A leucine in a loop of the target, Protein yippee-like, lay at the centre of the site, where side chains from a loop and a helix of an 81-residue minibinder gathered around it. All structures and binding outcomes described here were computed, and none came from an assay.

Target sequence: MGRLYLDYLEGNNIFTCTTCQVHLTSYNELISKAFKGRHGKAYLFNSVINITCGPIEERILLSGKHQVSDILCKKCHTVLGWKYDRAFEESQKYKEGKFILEKAQLKKQHWTY

Starting binder sequence: GSEEEFPGEFMDIPVNGKYSDEELREIVAYLRYKVRRDPNVNLSHIILALKILLEKNKDMSKEVRKELEELLKLAEEKKRQ

This is the structural model for those sequences.
């Protein structure tokens, strides 16, 4: 069993896992707050840390067919959202390689309003 | 652009989910906007989505069912053009 390595973000406006407070991403990585998943509001991010990805699965979404993988907190293993691995529709390709985090799984740290 | 924007959130939820009447009304409004206003819409996908929604949500109200069925007919007609 290997050692758990966790990374840390510097500065303000950090999103953390609400369960275990590990750093996940920051406001600077936020692409859109205008998404909605099955369990409520979701945010699209350019980059996320301290996660592991589940298997890639094909899902038929309202926006089109995608390949996605669930993303889990590296520390507590809570399902946080998903990664868009592939979008089959040209209009949806801007999401490829990007991450959805469900708002309910996020907590703000050092937030400046 | 100058296209009319759908107010609210981009919905990226599974087509095979079970949804309340209120959720289905939001979904229909979103899909109707795509059919009527998005020049890049994949009508075959919209048709597939509507058929799956109707199959998975048989307990929806008659009013919501009519909205989905009317949108399905519109999408099928537009695809044939």
């Amino acid at each position: 069993m290997g050692r758990l390595y966790l990374d840390y973000l510097e500065g303000n406006n950090i999103f953390t896992c609400t369960t275990c407070q590990v750093h996940l991403t920051s406001y600077n990585e936020l692409i859109s707050k205008a998404f909605k998943g099955r369990h409520g509001k979701a945010y699209l991010f350019n980059s996320v840390i301290n996660i592991t990805c589940g298997p890639i699965e094909e899902r038929i979404l309202l926006s089109g067919k995608h390949q996605v993988s669930d993303i889990l907190c590296k520390k507590c293993h809570t399902v946080l959202g998903w990664k868009y691995d592939r979008a089959f529709e040209e209009s949806q390709k801007y999401k490829e390689g990007k991450f959805i985090l469900e708002k309910a799984q996020l907590k703000k740290q050092h937030w400046t309003y | 652009g100058s296209e009319e924007e759908f107010p609210g959130e981009f919905m990226d939820i599974p087509v095979n989910g079970k949804y309340s009447d209120e959720e289905l009304r939001e979904i229909v409004a979103y899909l109707r906007y795509k059919v009527r206003r998005d020049p890049n819409v994949n009508l075959s996908h919209i048709i597939l989505a509507l058929k799956i929604l109707l199959e998975k949500n048989k307990d929806m109200s008659k009013e919501v069912r009519k909205e989905l069925e009317e949108l399905l007919k519109l999408a099928e007609e537009k695809k044939r053009q």

That leucine, target Leu62, was enclosed by binder Met11, Ile13, Val15, Ile27 and Tyr30. The binder's N-terminal loop also made backbone hydrogen bonds with target Ala34, Lys36, Ile60 and Leu62. Each variant was made by mutating the parent, the best binder design up to that point.

## Variant 1: Glu9Asp

Glu9Asp shortened an acidic loop residue that rested against target Ala34. The predicted verdict was neutral for binding, and the parent was kept. Aspartate held the same contact, suggesting that the length of the acid mattered little.

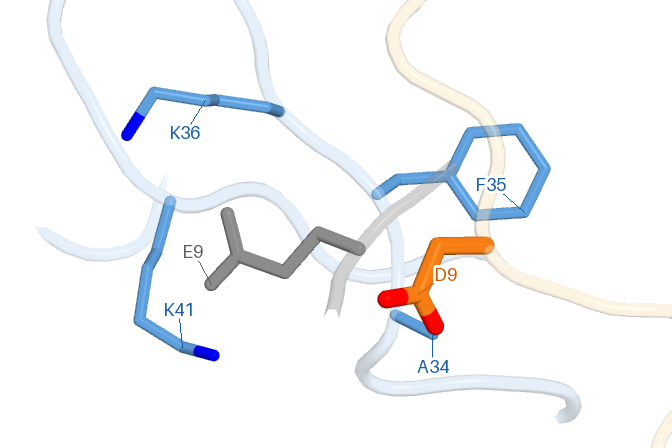
Glu9Asp, with the old side chain in gray, the new one in orange, and target Ala34, Phe35, Lys36 and Lys41 in blue. The close-ups each come from a single predicted structure, whose polar contacts are dashed; the description keeps to bonds found in a majority of the models.

## Variant 2: Met11Arg

Met11Arg put a charge in place of a methionine lying against target Leu62. The model estimated no change in binding, and methionine stayed. Arginine only grazed the leucine, and binder Asp12 lost its backbone bond to target Lys36. New packing of binder His45 against the leucine may have compensated.

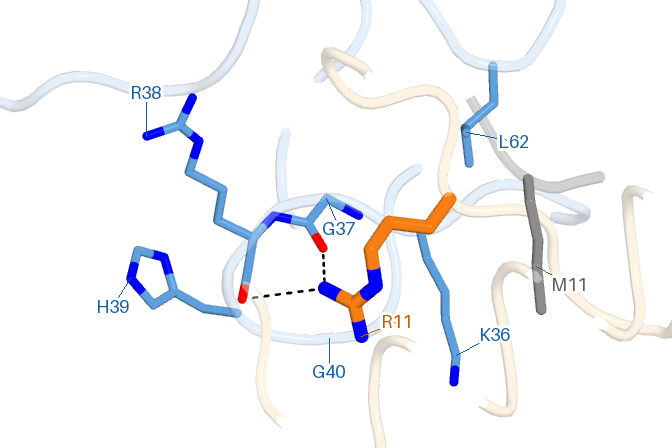
Met11Arg near target Lys36, Gly37, Arg38 and Leu62.

## Variant 3: Asp12Trp

Asp12Trp replaced a loop aspartate that touched target Leu61, hydrogen-bonded to target Ser63 and Tyr84, and formed a salt bridge with target Lys95. In the calculation it appeared to compromise binding, and it was dropped. Tryptophan kept the backbone bond to target Lys36 and lay against target residues including Arg38, Leu61 and Trp82, but the binder shifted. The added packing probably could not repay the loss of the carboxylate's polar network.

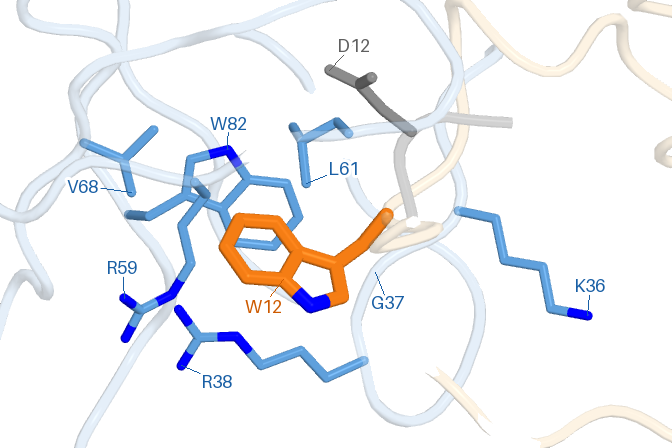
Asp12Trp among target Lys36, Arg38, Arg59, Leu61, Val68 and Trp82.

## Variant 4: Pro14Asn and Tyr30Met

Pro14Asn changed a loop proline that brushed target Ile60 and Leu61, while Tyr30Met removed a first-helix ring from target Leu62. In sum, the prediction was a neutral change, and neither was retained. Asparagine reached target Arg59, whereas methionine made no lasting contact. A gain and a loss might have cancelled.

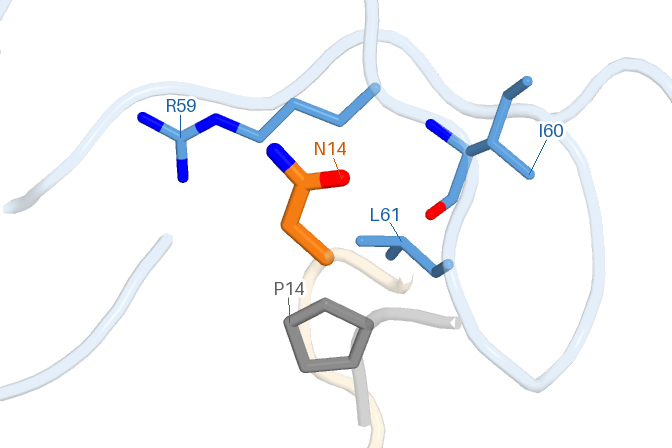
Pro14Asn beside target Arg59, Ile60 and Leu61.

## Variant 5: Glu9Met

Glu9Met exchanged the acid beside target Ala34 for a flexible, nonpolar side chain. The computed verdict was stabilizing for binding, and this variant became the parent. Methionine lay against target Lys36, while binder Pro14 and Leu31 gained contacts with target Leu61 and Leu62, respectively. The hydrocarbon stem of lysine plausibly offered methionine a surface that neither acid had used.

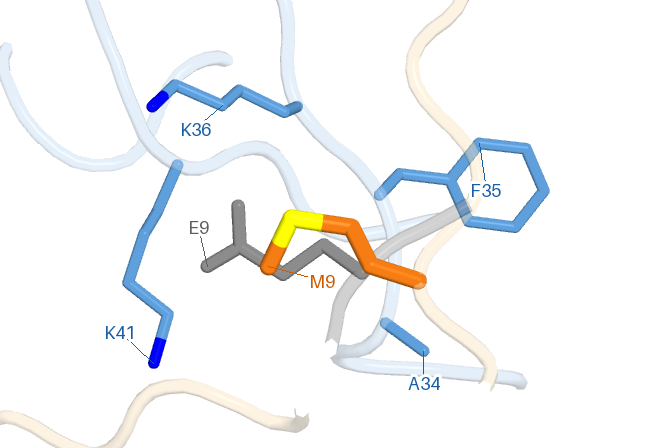
Glu9Met near target Ala34, Phe35, Lys36 and Lys41.

## Variant 6: Pro14Thr

Pro14Thr replaced the proline that now rested on target Leu61. The model estimated that it boosted binding, and it was carried forward with Glu9Met. Threonine hydrogen-bonded to the backbone of target Ile60, although binder Val15 lost contact with target Leu61. Unlike proline, threonine can donate hydrogen bonds, which may have suited this target strand.

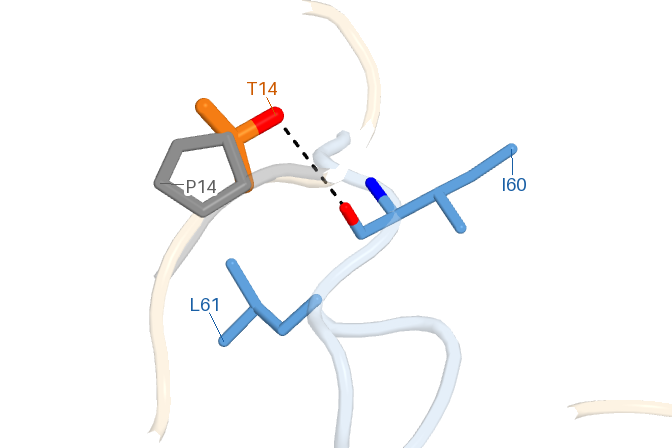
Pro14Thr beside target Ile60 and Leu61.

## Variant 7: Met9Arg and Leu31Glu

Met9Arg and Leu31Glu introduced charges where the loop had touched target Lys36 and the first helix had touched target Leu62. As modelled, the pair appeared to weaken binding, so the parent stood. Arginine met target Ala34 through packing and a backbone bond, while glutamate scarcely reached the leucine. Either lost nonpolar contact could have been responsible.

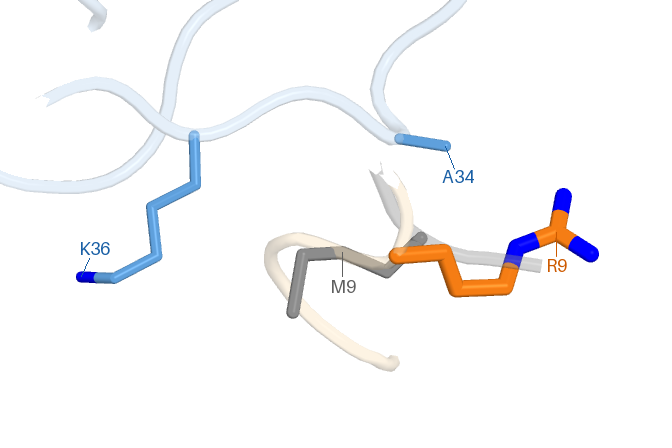
Met9Arg with target Ala34 and Lys36.

## Variant 8: Leu31Trp

Leu31Trp enlarged a helical side chain set against target Leu62. The predicted result was a large setback, and leucine was kept. Tryptophan still touched the target leucine, but binder Phe10 lost its packing against target Ala34. Crowding by the indole was a possible cause, though the contacts alone did not explain so large an effect.

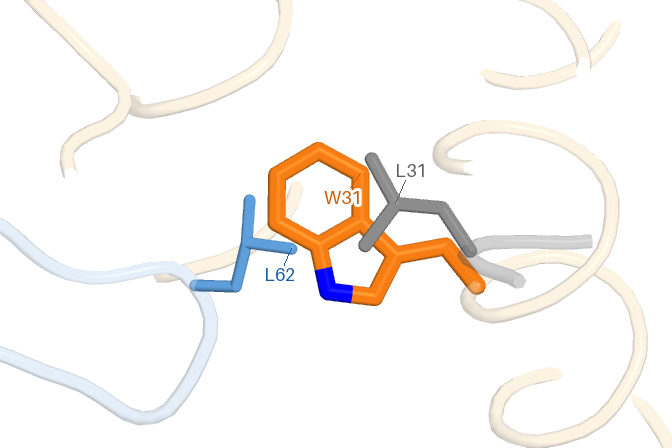
Leu31Trp beside target Leu62.

## Variant 9: Asn16Tyr and His45Val

Asn16Tyr altered a loop residue that grazed target Ile60. His45Val removed a second-helix histidine that hydrogen-bonded to the backbone of target Leu61, Leu62 and Gly64. The pair was predicted to be destabilizing and was discarded. Tyrosine settled against target Ile60, and valine against target Ser63, Gly64 and Glu89. Valine's inability to replace the histidine's bonds was the likelier cause, although neither mutation was tested alone.

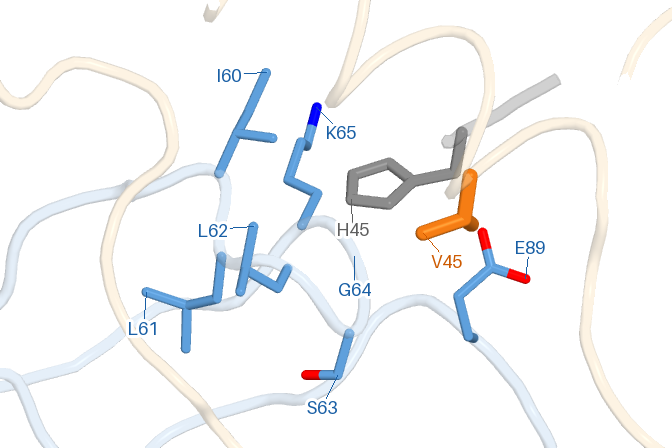
His45Val with the target segment from Ile60 to Lys65 and target Glu89.

## Variant 10: Ile13Val and Tyr19His

Ile13Val trimmed a loop residue touching target Gly37, Arg38 and Leu62, and Tyr19His changed a ring lying against the same arginine. The model estimated that binding was unchanged, and the parent remained. Valine preserved the isoleucine's contacts, while histidine hardly reached the arginine. Binder Thr14 lost its hydrogen bond, perhaps offset by new packing elsewhere, including binder Ile52 against target Ile60.

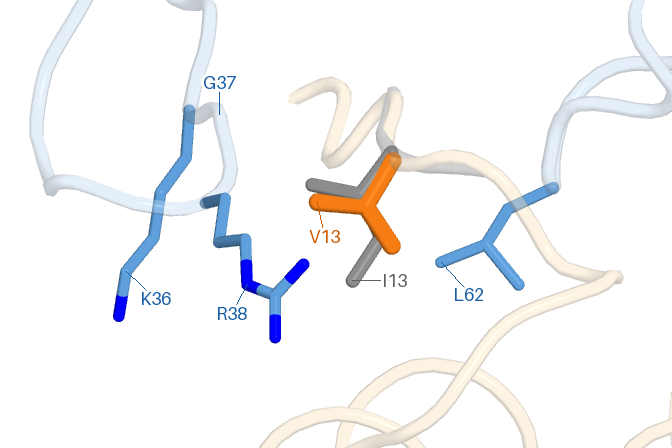
Ile13Val among target Lys36, Gly37, Arg38 and Leu62.

## Variant 11: Glu23Gln

Glu23Gln neutralized a first-helix glutamate that formed a salt bridge with target Arg38. By the calculation, binding appeared to suffer, and glutamate stayed. Glutamine made only glancing contact with the arginine, which also lost its packing with binder Ile13. Since the amide is about the size of the acid, charge was probably what counted.

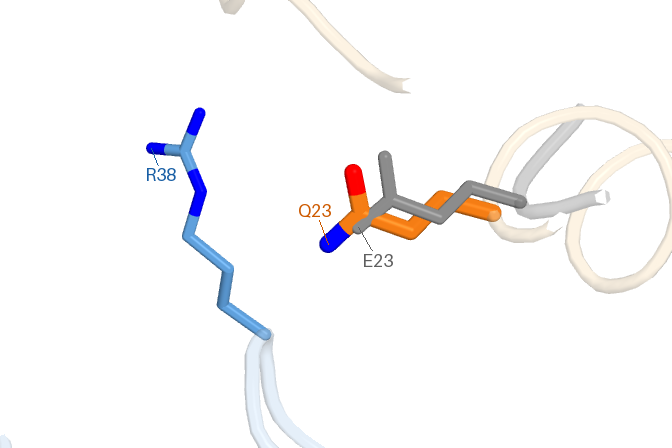
Glu23Gln near target Arg38.

## Variant 12: Tyr30Phe

Tyr30Phe removed the hydroxyl from the ring resting on target Leu62. The prediction amounted to a setback, and tyrosine was retained. Phenylalanine kept that contact, and binder Ile52 gained one with target Ile60. The contacts did not explain the decline, particularly as methionine had been tolerated here alongside Pro14Asn.

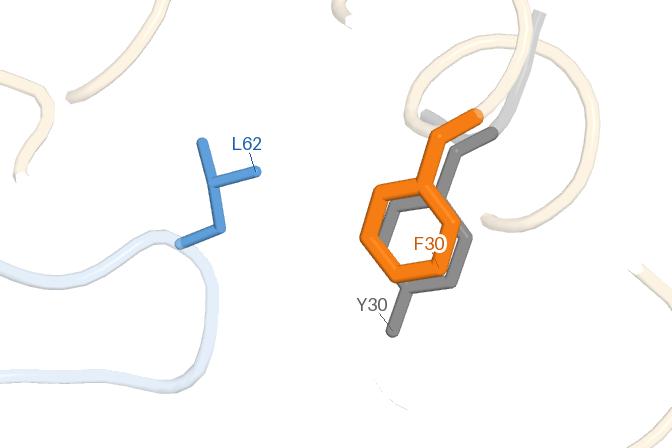
Tyr30Phe beside target Leu62.

## Variant 13: Asn42Arg

Asn42Arg placed a long, positive side chain at a loop position that hydrogen-bonded to target Glu89. The computed verdict was destabilizing, and the parent stood. Arginine formed a salt bridge with that glutamate, but binder His45 lost its bonds to the backbone of target Leu61 and Leu62, and binder Ile27 came away from the latter. The ion pair seemingly came at the expense of the central contacts.

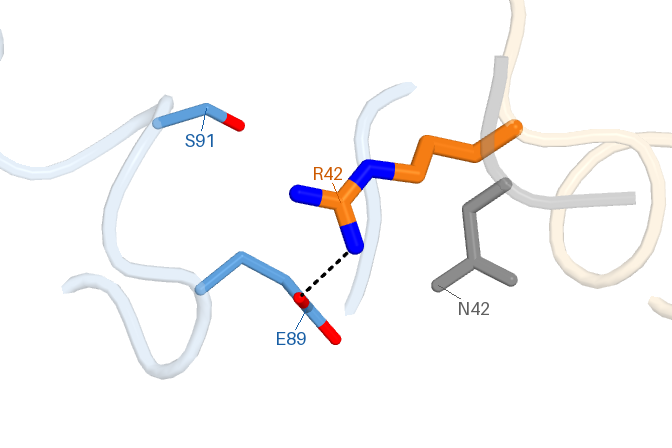
Asn42Arg with target Glu89 and Ser91.

## Variant 14: Phe10Gln and Ile13Val

Phe10Gln replaced a loop aromatic lying against target Ala34 and Phe35, while Ile13Val again shortened the residue touching target Gly37, Arg38 and Leu62. The model estimated stronger binding, and both mutations entered the parent.

Glutamine kept the backbone bonds to target Ala34 and Lys36, touched target Phe35 and Ser63, and added hydrogen bonds to target Gln92 and Lys95. Valine reproduced the isoleucine's contacts. The new polar bonds offered the simplest explanation, but no variant isolated their contribution.

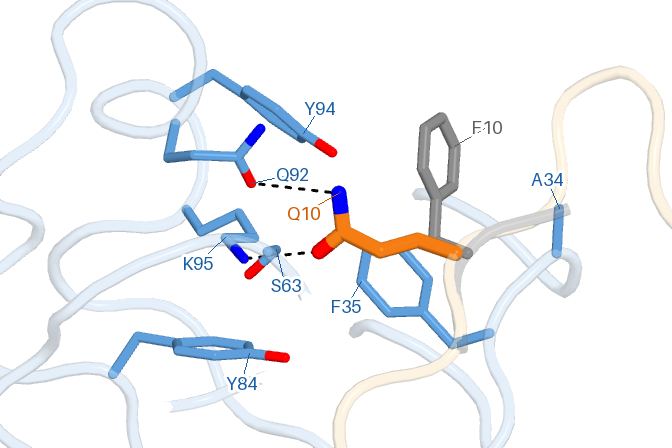
Phe10Gln among target Ala34, Phe35, Ser63, Gln92 and Lys95.

## Variant 15: Ile46Thr

Ile46Thr put a smaller, polar residue at a second-helix position that just brushed target Leu62. In the calculation it appeared neutral, and it was not adopted. Threonine made no persistent contact, and binder Asn42 lost its hydrogen bond to target Glu89, suggesting that neither interaction contributed much.

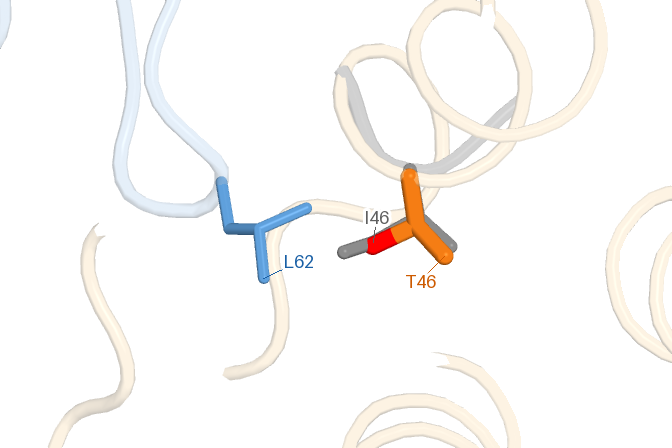
Ile46Thr near target Leu62.

## Variant 16: Ser20Thr and Leu71Ala

Ser20Thr, in a loop, and Leu71Ala, in the third helix, changed residues with no sustained hold on the target. Together they were predicted to be a neutral change, and the parent was kept. Neither replacement engaged the target, which probably accounted for the result.

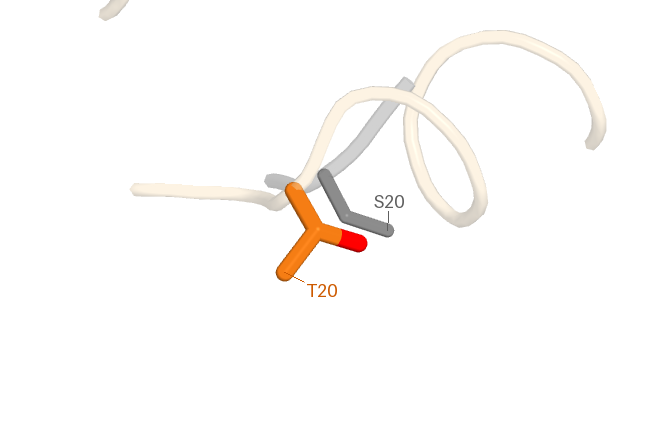
Ser20Thr, with no target residue close enough to be drawn.

## Variant 17: Glu22Asp

Glu22Asp shortened a first-helix acid that had no regular partner on the target. The predicted verdict was neutral, and glutamate stayed. Aspartate likewise found no partner and carried the same charge, so the interface presumably felt little difference.

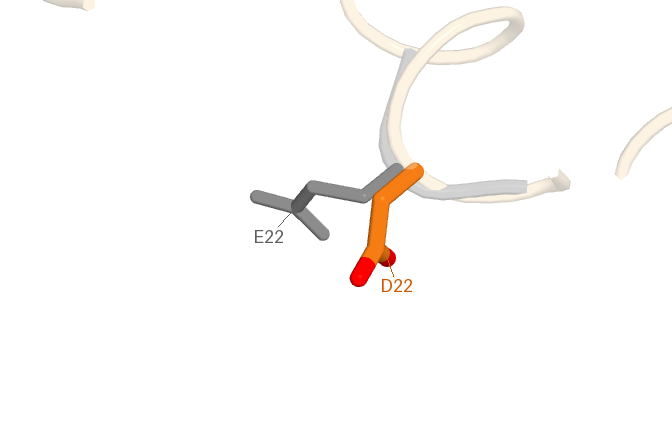
Glu22Asp, with no target residue near enough to appear.

## The resulting interface

The best design overall was variant 14, which carried Glu9Met, Phe10Gln, Ile13Val and Pro14Thr. It was predicted to bind far better than the starting design, and its interface was modelled with confidence.

Final binder sequence: GSEEEFPGMQMDVTVNGKYSDEELREIVAYLRYKVRRDPNVNLSHIILALKILLEKNKDMSKEVRKELEELLKLAEEKKRQ

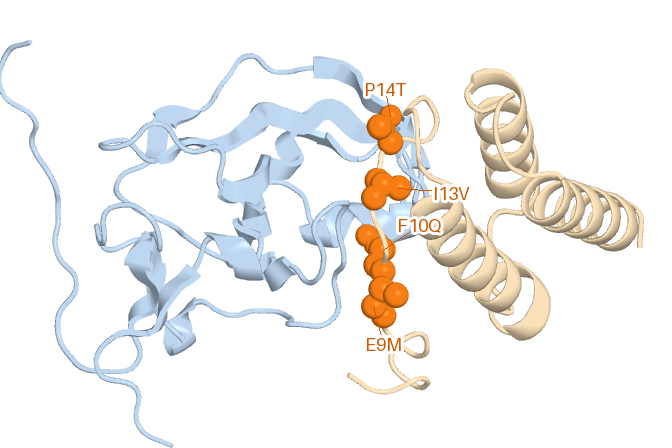
The whole final complex, with the target in pale blue, the binder in pale orange, and the side chains that differ from the start as orange spheres.

The predictions favored a binder that laid an extended loop along the target, with backbone bonds from positions 10, 12, 13 and 15, and surrounded target Leu62 with Met11, Val13, Val15, Ile27, Tyr30 and Leu31. Within the loop, they favored a flexible nonpolar residue at position 9 and threonine at 14, along with a hydrogen-bonding glutamine at 10 when paired with valine at 13. Polar anchors completed the fit: binder Asp12 for target Ser63, Tyr84 and Lys95, an acid at binder position 23 for target Arg38, and probably binder His45 for the backbone around the central leucine.

The predictions disfavored tryptophan at binder position 12 and especially at 31, the joint introduction of charges at 9 and 31, a neutral amide at 23 and phenylalanine at 30. They also disfavored arginine at 42, where a new salt bridge came with a loosened hold on target Leu62.